# Side-chain swaps in a minibinder against a SnoaL-like protein

Target, a SnoaL-like domain-containing protein from Azospirillaceae: MNDLDTLLAKQALHDLNMAYNRAVDRADEALLRSLWHPDATVDFGYFTGSAAEFCGLAVGATGGLARSFHMAGNEWFDIRGDQAVGEIYSLTLAAASGADTDSILYGRYLDRYERREGLWKFSHRQYLMDWNASPARTVCWDQGVFALMQHRGGHAPGDAVYGLWNA

Starting minibinder, 89 residues: GEDDYTDEELAYLESALSNPYIRRFFRRLAKKLNEEFPGQPDDEFIQIVNYLASFAEKGDDASPAEKRKAKRLLRRALRSPGFAPLRAV

The predicted pose of the binder on its target:
């Protein structure tokens, strides 16, 4: 595998991780399901199973009650022909409606990827929890300058990113 | 009271409790918790998950009282830090 092919593979894996974070944060079922090979699996500890089952669970769990914010950080890929592995740091805010605290998860995805018919997708995703915190909720929506910040995130298809992306 | 839901919250709780993926998840989670922590029958987290798993088994056969309790317990669970991973990975 030459250096250009390796760089293109790394970019494709990067794009998969960005798409995953959008899909779970925007409750974008079609996008989320598109990221996995048909036989892909997940292991998040509390849940282990097929990616297809995970996608159904994730979409069902992200209704109008909650917000989440997934930020990918450090990424490290090892490309091995039509297979790859990756370590992706993830910082996630989970904010349930009506809770007195936010939840912050510090963790890493340990991933396996495969290229099939020219397309890179997840074949396996494991979540490792490195830390968690539950700070007091202090978000402000409707006071001071925050009340003037009217452009706010939402779920698919209403989030502004879909207008930008599909224009 | 405990049944003081916004319209959005009520719609989500009812949708979640009838969702087959969420129902199967609670059944599997209850099994895993009881296998890993068999000596903790009074733990509130485990009791909530066990109730939601039992409710998931009943489906449409659940009484109105059982449905009200399931909604109350699911909301309590979702507001608990211990359930954050369900919504955050």
């Amino acid at each position: 595998m030459n250096d250009l092919d390796t760089l293109l593979a790394k970019q494709a894996l990067h794009d998969l991780n960005m798409a995953y974070n959008r899909a779970v944060d925007r409750a974008d079922e079609a996008l989320l399901r598109s990221l996995w090979h048909p036989d892909a699996t997940v292991d998040f500890g509390y849940f282990t199973g097929s990616a297809a089952e995970f996608c159904g669970l994730a979409v069902g769990a992200t209704g109008g009650l909650a917000r989440s914010f997934h930020m990918a950080g450090n990424e490290w890929f090892d490309i091995r022909g039509d297979q790859a592995v990756g370590e992706i740091y993830s910082l996630t805010l989970a904010a349930a409606s009506g809770a007195d605290t936010d939840s912050i998860l510090y963790g890493r995805y340990l991933d396996r990827y495969e290229r099939r018919e020219g397309l890179w997708k997840f074949s396996h995703r494991q979540y490792l929890m490195d830390w968690n915190a539950s700070p007091a909720r202090t978000v402000c929506w409707d006071q001071g300058v925050f009340a003037l910040m009217q452009h706010r995130g939402g779920h698919a298809p209403g989030d502004a990113v879909y207008g930008l992306w599909n224009a | 009271g405990e049944d003081d839901y916004t319209d959005e919250e009520l719609a989500y709780l009812e949708s979640a409790l009838s969702n087959p993926y969420i129902r199967r998840f609670f059944r599997r989670l209850a099994k895993k918790l009881n296998e890993e922590f068999p000596g903790q029958p009074d733990d509130e987290f485990i009791q909530i998950v066990n109730y939601l798993a039992s409710f998931a088994e009943k489906g449409d056969d659940a009484s109105p009282a059982e449905k009200r309790k399931a909604k109350r317990l699911l909301r309590r669970a979702l507001r608990s830090p211990g359930f954050a991973p369900l919504r955050a990975v």

The site spanned the target's helix around Glu53 and Leu57, loops carrying Tyr46 and Leu65, and strands bearing Thr92 and Leu105. The binder met it mainly through helix 2, helix 5 and its tail. All structures came from modelling, and their effects on binding were computed rather than measured. Each round was compared with the parent sequence, the best design up to that point.

## 1. Y21S/L86Q/A88L

Binder Tyr21 lay against target Glu53, Gly56 and Leu57, and Leu86 against target Tyr46. Ala88 met the target's His70, Thr92 and Leu105. The variant ranked far worse. Gln86 and Leu88 found additional partners, but Ser21 hardly reached the target helix, and losing the ring may have outweighed those gains.

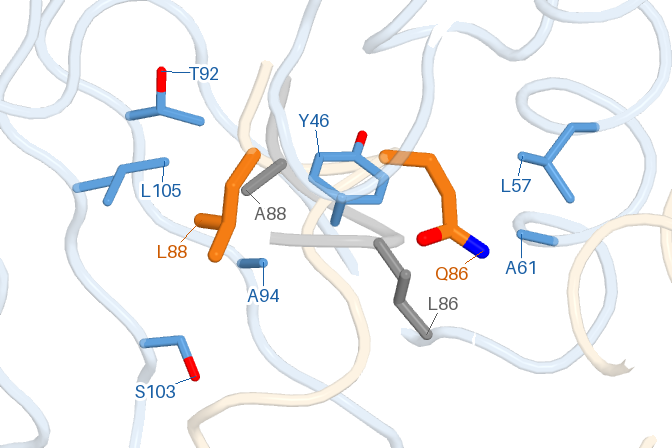
A88L and L86Q near target Tyr46, Thr92 and Leu105, with old side chains gray, new ones orange and target residues blue. Here and below, any dashes link polar atoms that lie close in one sampled model; a bond that most other predictions lack is treated as absent in the text.

## 2. E8Y/F25K/L29D

Binder Phe25 nestled against target Tyr46, Phe47 and Leu57, Leu29 grazed Tyr46, and Glu8 had no lasting partner. The swaps were predicted to be strongly deleterious. No reliable binding pose emerged, plausibly because charges had replaced hydrophobic side chains facing a nonpolar patch.

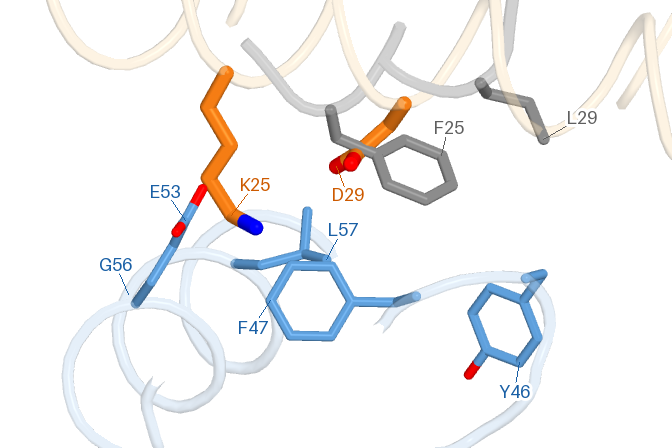
F25K and L29D, overlaid on the parent's pose, with target Tyr46, Phe47 and Leu57.

## 3. R87F

Arg87, in binder helix 5, only brushed target Ala61, Ala66 and Ser68. With this swap the design ranked better and became the parent sequence. Phe87 settled against target Ala61 and Leu65, whose nonpolar surfaces probably suited a ring more than a charge. Binder Tyr21 also gained a hydrogen bond to target Arg33.

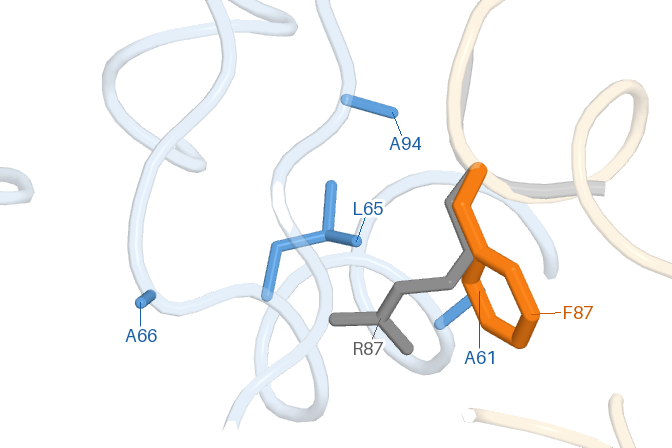
R87F beside target Ala61 and Leu65.

## 4. A53G

Ala53, in binder helix 3, made no persistent target contact. The swap was predicted to be neutral and was not kept. Glycine likewise stayed clear of the interface.

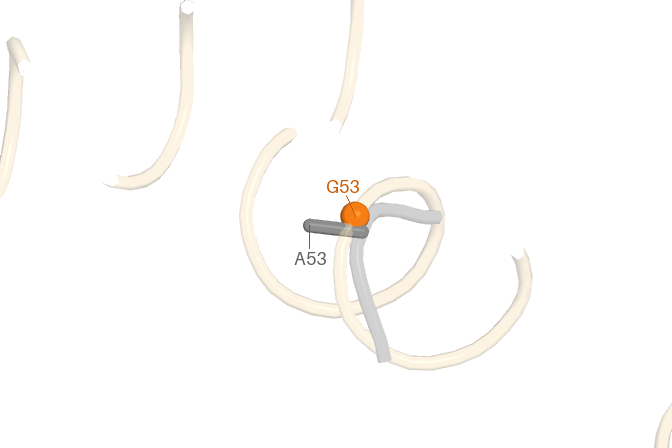
A53G, with no target residue near enough to draw.

## 5. F87Q

Binder Phe87 rested on target Ala61 and Leu65. Glutamine ranked worse. It merely skimmed the surface, while binder Tyr12, Tyr21 and Phe25 each lost a contact. Like the arginine before it, a flexible polar side chain seemed a poor fit here.

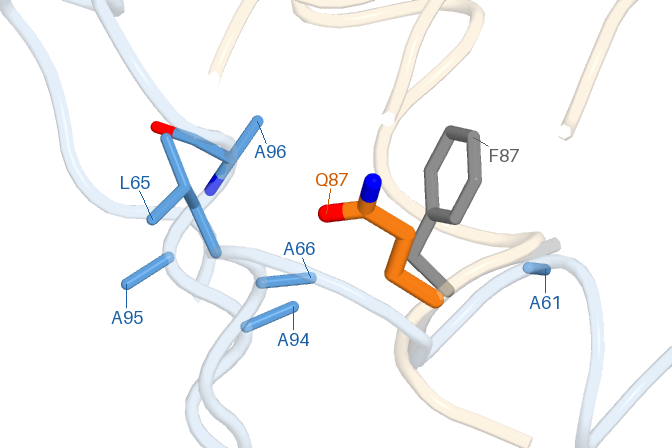
F87Q near target Ala61, Leu65 and Ala94.

## 6. Y12F

Tyr12, in binder helix 1, hydrogen-bonded to the backbone of target Gly60 and Ala61 and covered Gly63 and Gly64. Removing its hydroxyl was predicted to be neutral, so the parent sequence stood. Phe12 lay against target Ala61, Gly63 and Gly64, suggesting that ring packing was enough. Binder Tyr21's bond to target Arg33 also vanished without evident cost.

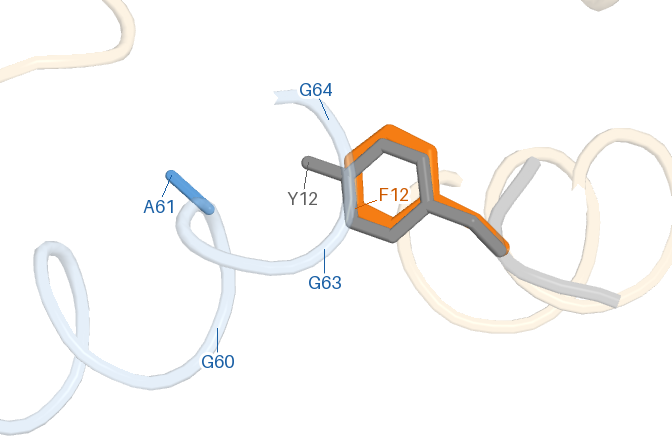
Y12F beside target Gly60, Ala61, Gly63 and Gly64.

## 7. I22V/F25Y/F87Y

Binder Ile22 touched target Gly60, Phe25 the target's Tyr46, Phe47 and Leu57, and Phe87 its Ala61 and Leu65. These conservative swaps together ranked far worse. Val22 kept its partner, but Tyr25 lost target Phe47, and Tyr87 shifted to target Thr62, Ala66 and Ala94. The hydroxyls may have disturbed snug nonpolar fits, though neither was tested alone.

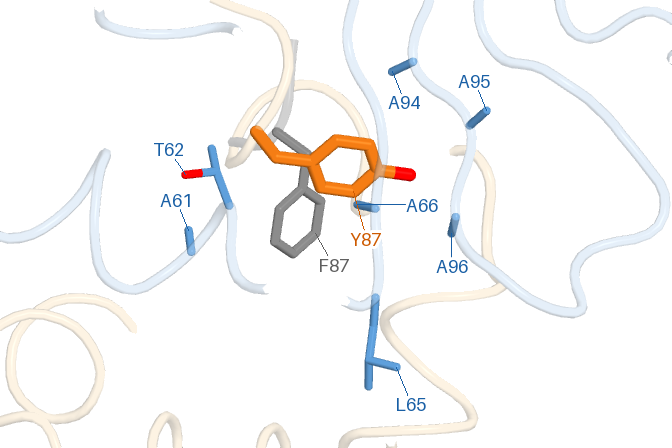
F87Y among target Ala61, Thr62, Leu65, Ala66 and Ala94.

## 8. L29A

Leu29, in binder helix 2, made only glancing contact with target Tyr46. Trimming it was predicted to be deleterious. Ala29 no longer held a target contact, and binder Phe25 lost target Phe47, so leucine may have braced that ring from the next helical turn.

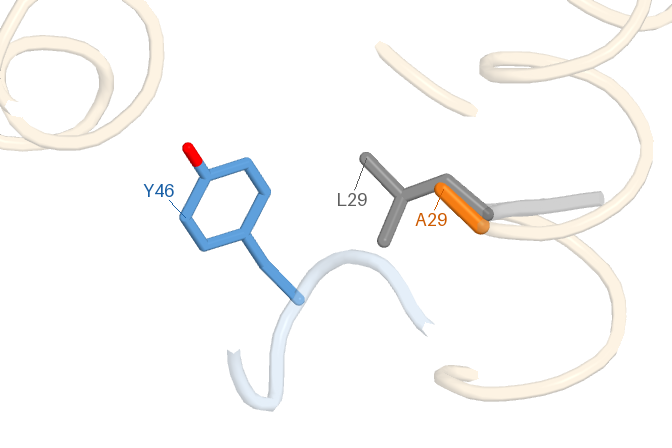
L29A near target Tyr46.

## 9. R79H

Arg79, in binder helix 4, lay along target Gly98 and Ala99. Histidine ranked about level and was not adopted. It preserved that packing and added a hydrogen bond to the backbone of target Ser97, so arginine itself appeared dispensable.

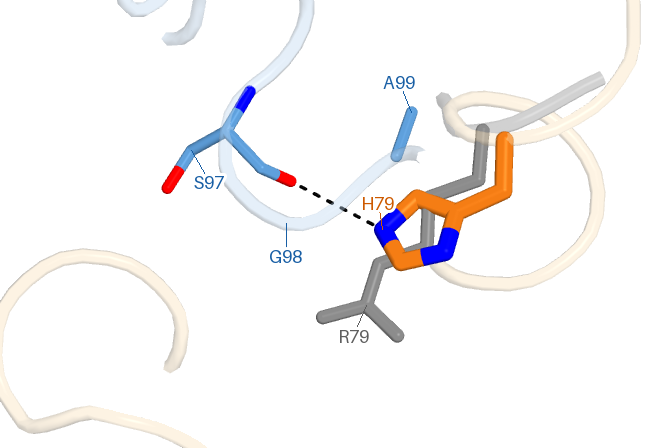
R79H beside target Ser97, Gly98 and Ala99.

## 10. L29V/L86Q/A88S

Binder Leu29 grazed target Tyr46 and Leu86 leaned on it, while Ala88 touched target Leu105 and bonded through its backbone to His70. A large deleterious effect was predicted. Val29 and Gln86 both met target Tyr46, and Ser88 kept the backbone bond but lost target Leu105. Greater polarity at a hydrophobic surface was a possible cause, though the contacts explained little of so large a drop.

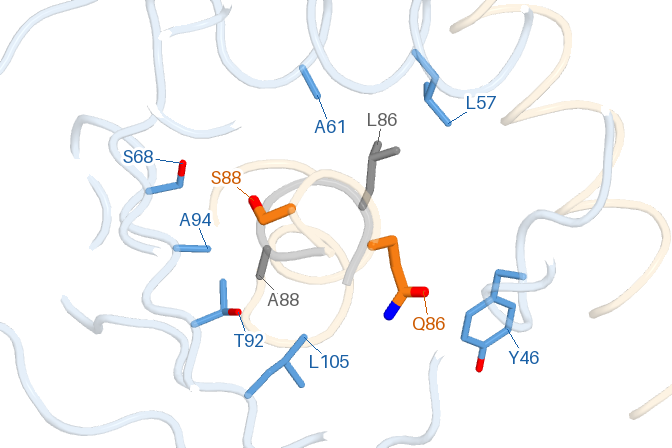
A88S and L86Q near target Tyr46, Leu57, Thr92 and Leu105.

## 11. I22H/L29K/V89I

Binder Ile22 sat on target Gly60 and Leu29 near target Tyr46. The terminal Val89 tucked against target Phe44, Tyr46 and Tyr127, its backbone bonding to Tyr20. This combination ranked far worse, and modelling could not place it with confidence. As in round 2, binder position 29 carried a charge, but a polar His22 or crowding by Ile89 could also have contributed.

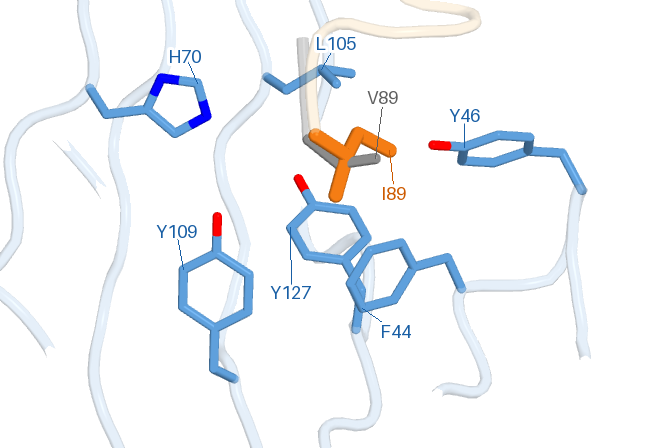
V89I near target Phe44, Tyr46, Tyr109 and Tyr127.

## 12. Y12R/Y21R/F87Y

Binder Tyr12 contacted the target from Gly60 to Gly64, Tyr21 covered the target helix and bonded to Arg33, and Phe87 met target Ala61 and Leu65. The result ranked worse. Arg12 reached target Ser97 and Tyr87 moved to target Ala66 and Ala96. Arg21 retained packing only on target Gly56 and sat close to Arg33, where like charges probably repelled.

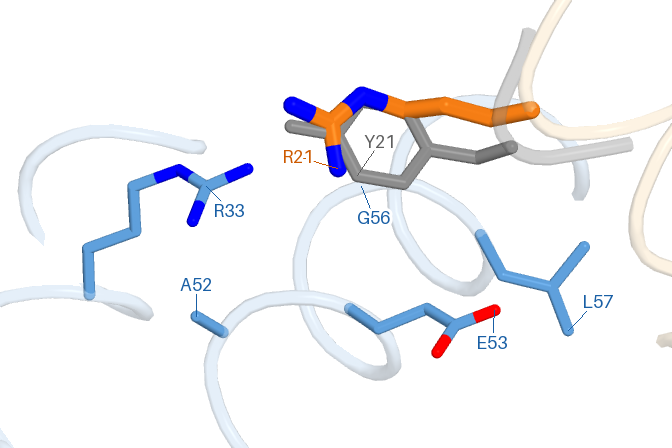
Y21R near target Arg33, Glu53, Gly56 and Leu57.

## 13. K32M/L78F/L86P

Binder Lys32 brushed target Gly45, Leu78 skimmed target Gly64 and Ala96, and Leu86 pressed on target Tyr46. The set was predicted to be deleterious. Met32 and Pro86 both met target Tyr46, while Phe78 remained peripheral. Proline may have strained helix 5, but the contacts gave no clear answer.

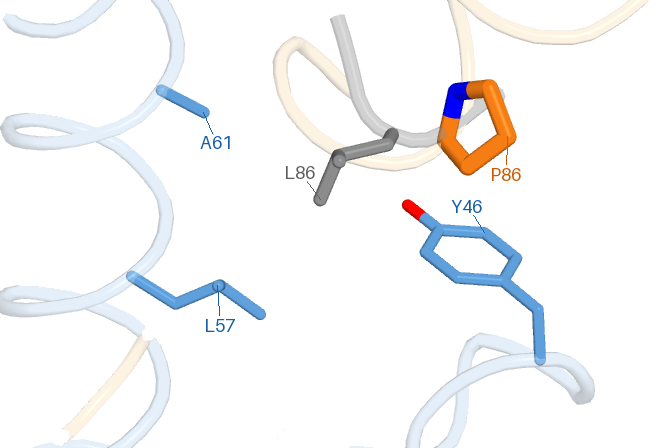
L86P near target Tyr46, Leu57 and Ala61.

## 14. R27I/A53G/G82L

Binder Arg27, Ala53 and Gly82 all lacked stable target contacts. The swaps were predicted to be beneficial, and this variant became the parent sequence. The new residues also stayed off the target, although binder Tyr12 gained packing on target Leu65. A53G alone had been neutral, pointing to the other swaps or the combination. An effect on the binder's own fold was plausible but not established.

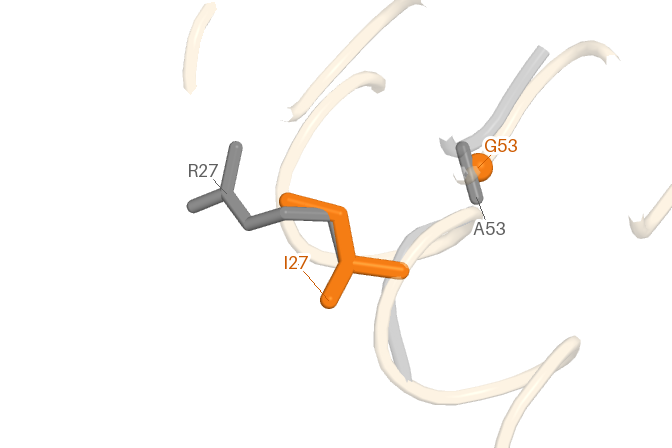
R27I and A53G, with no target residue close enough to show.

## 15. E9Y/R79E/A88N

Binder Glu9 grazed target Leu65, Arg79 lay on target Gly98 and Ala99, and Ala88 touched target Thr92. The variant ranked worse. Tyr9 hydrogen-bonded to target Ser97, Asn88 did so to target Ser68 and Leu93, and Glu79 kept the old packing. Binder Tyr12 lost target Leu65. The new bonds may not have repaid the cost of removing water from polar groups.

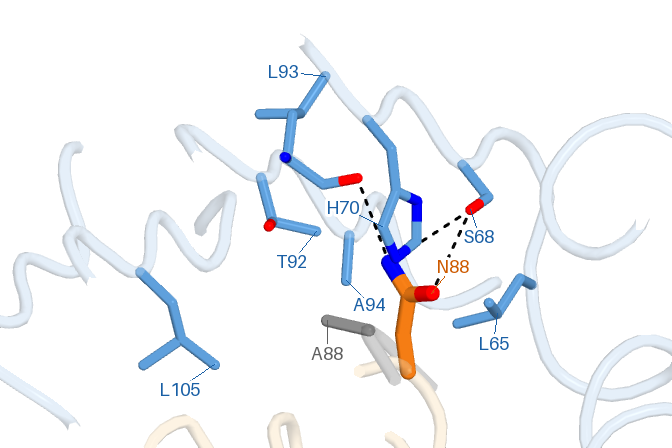
A88N among target Leu65, Ser68, Thr92, Leu93 and Ala94.

## 16. Y21V

Binder Tyr21 spanned target Glu53, Gly56 and Leu57 and bonded to Arg33. Valine was predicted to be deleterious. It kept target Gly56 and Leu57 but reached neither Glu53 nor Arg33, suggesting that hydrophobicity could not replace the ring's breadth and reach.

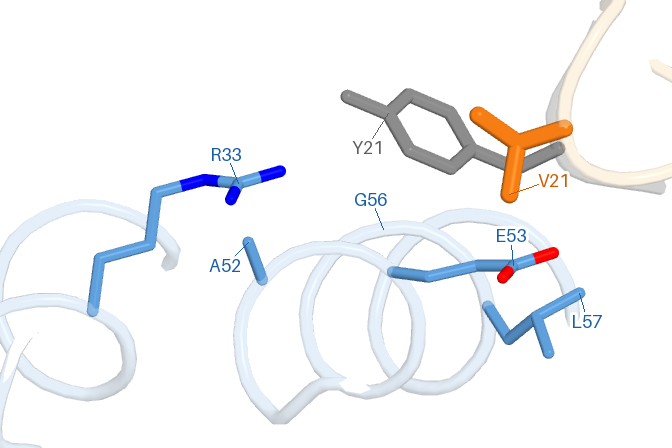
Y21V near target Arg33, Glu53, Gly56 and Leu57.

## 17. Y21L/R79F/P81L

Binder Tyr21 covered the same stretch of target helix, Arg79 met target Gly98 and Ala99, and Pro81 skimmed target Thr101, Ser103 and Ser134. Together the swaps ranked far worse. Phe79 moved to target Leu65, Ala96 and Ser97, and Leu81 met target Ser134. Leu21 held only target Gly56, and binder Ile22 lost target Gly60, so a looser helix 2 was a likely contributor.

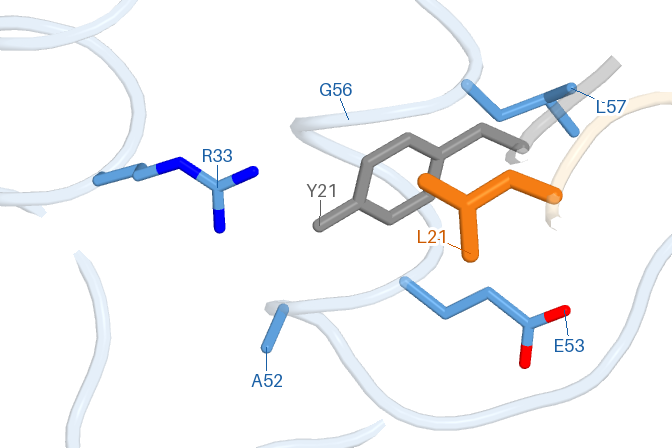
Y21L near target Arg33, Glu53, Gly56 and Leu57.

## What the predictions favor

The best design came from round 14 and carried R27I/A53G/G82L/R87F. It ranked far better than the start, with a confidently modelled interface.

Final sequence: GEDDYTDEELAYLESALSNPYIRRFFIRLAKKLNEEFPGQPDDEFIQIVNYLGSFAEKGDDASPAEKRKAKRLLRRALRSPLFAPLFAV

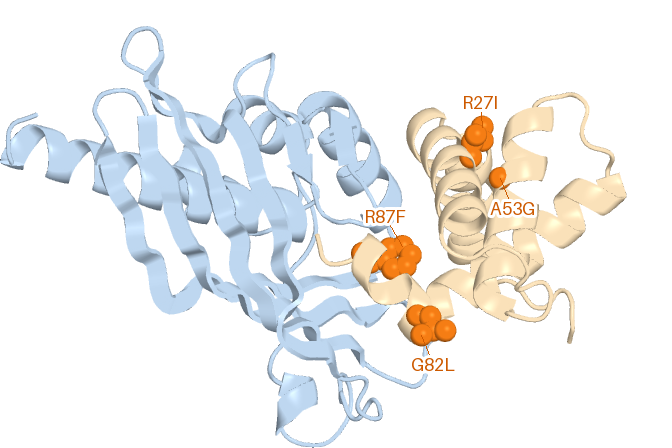
The final complex, with the target pale blue, the binder pale orange and side chains differing from the start as orange spheres.

The predictions favor aromatic and hydrophobic coverage of this site. On the binder, that means phenylalanine at 87 against target Ala61, tyrosine at 21 across the target helix, and leucine at 29 beside Phe25, which covers target Tyr46, Phe47 and Leu57. Binder position 12 accepted tyrosine or phenylalanine, and 79 arginine or histidine.

Binder Ile22, Leu86, Ala88 and Val89 are worth retaining, though they were changed only in combinations. Never varied were binder Arg24 and Arg28, which formed salt bridges with target Glu53, and Pro85, whose backbone bonded to target Tyr46.

The predictions argue against shrinking binder residues 21 or 29 and against flexible polar side chains at 87. With less certainty, they disfavor charges facing target Tyr46, a positive charge beside target Arg33, and added hydroxyls on binder Phe25 and Phe87.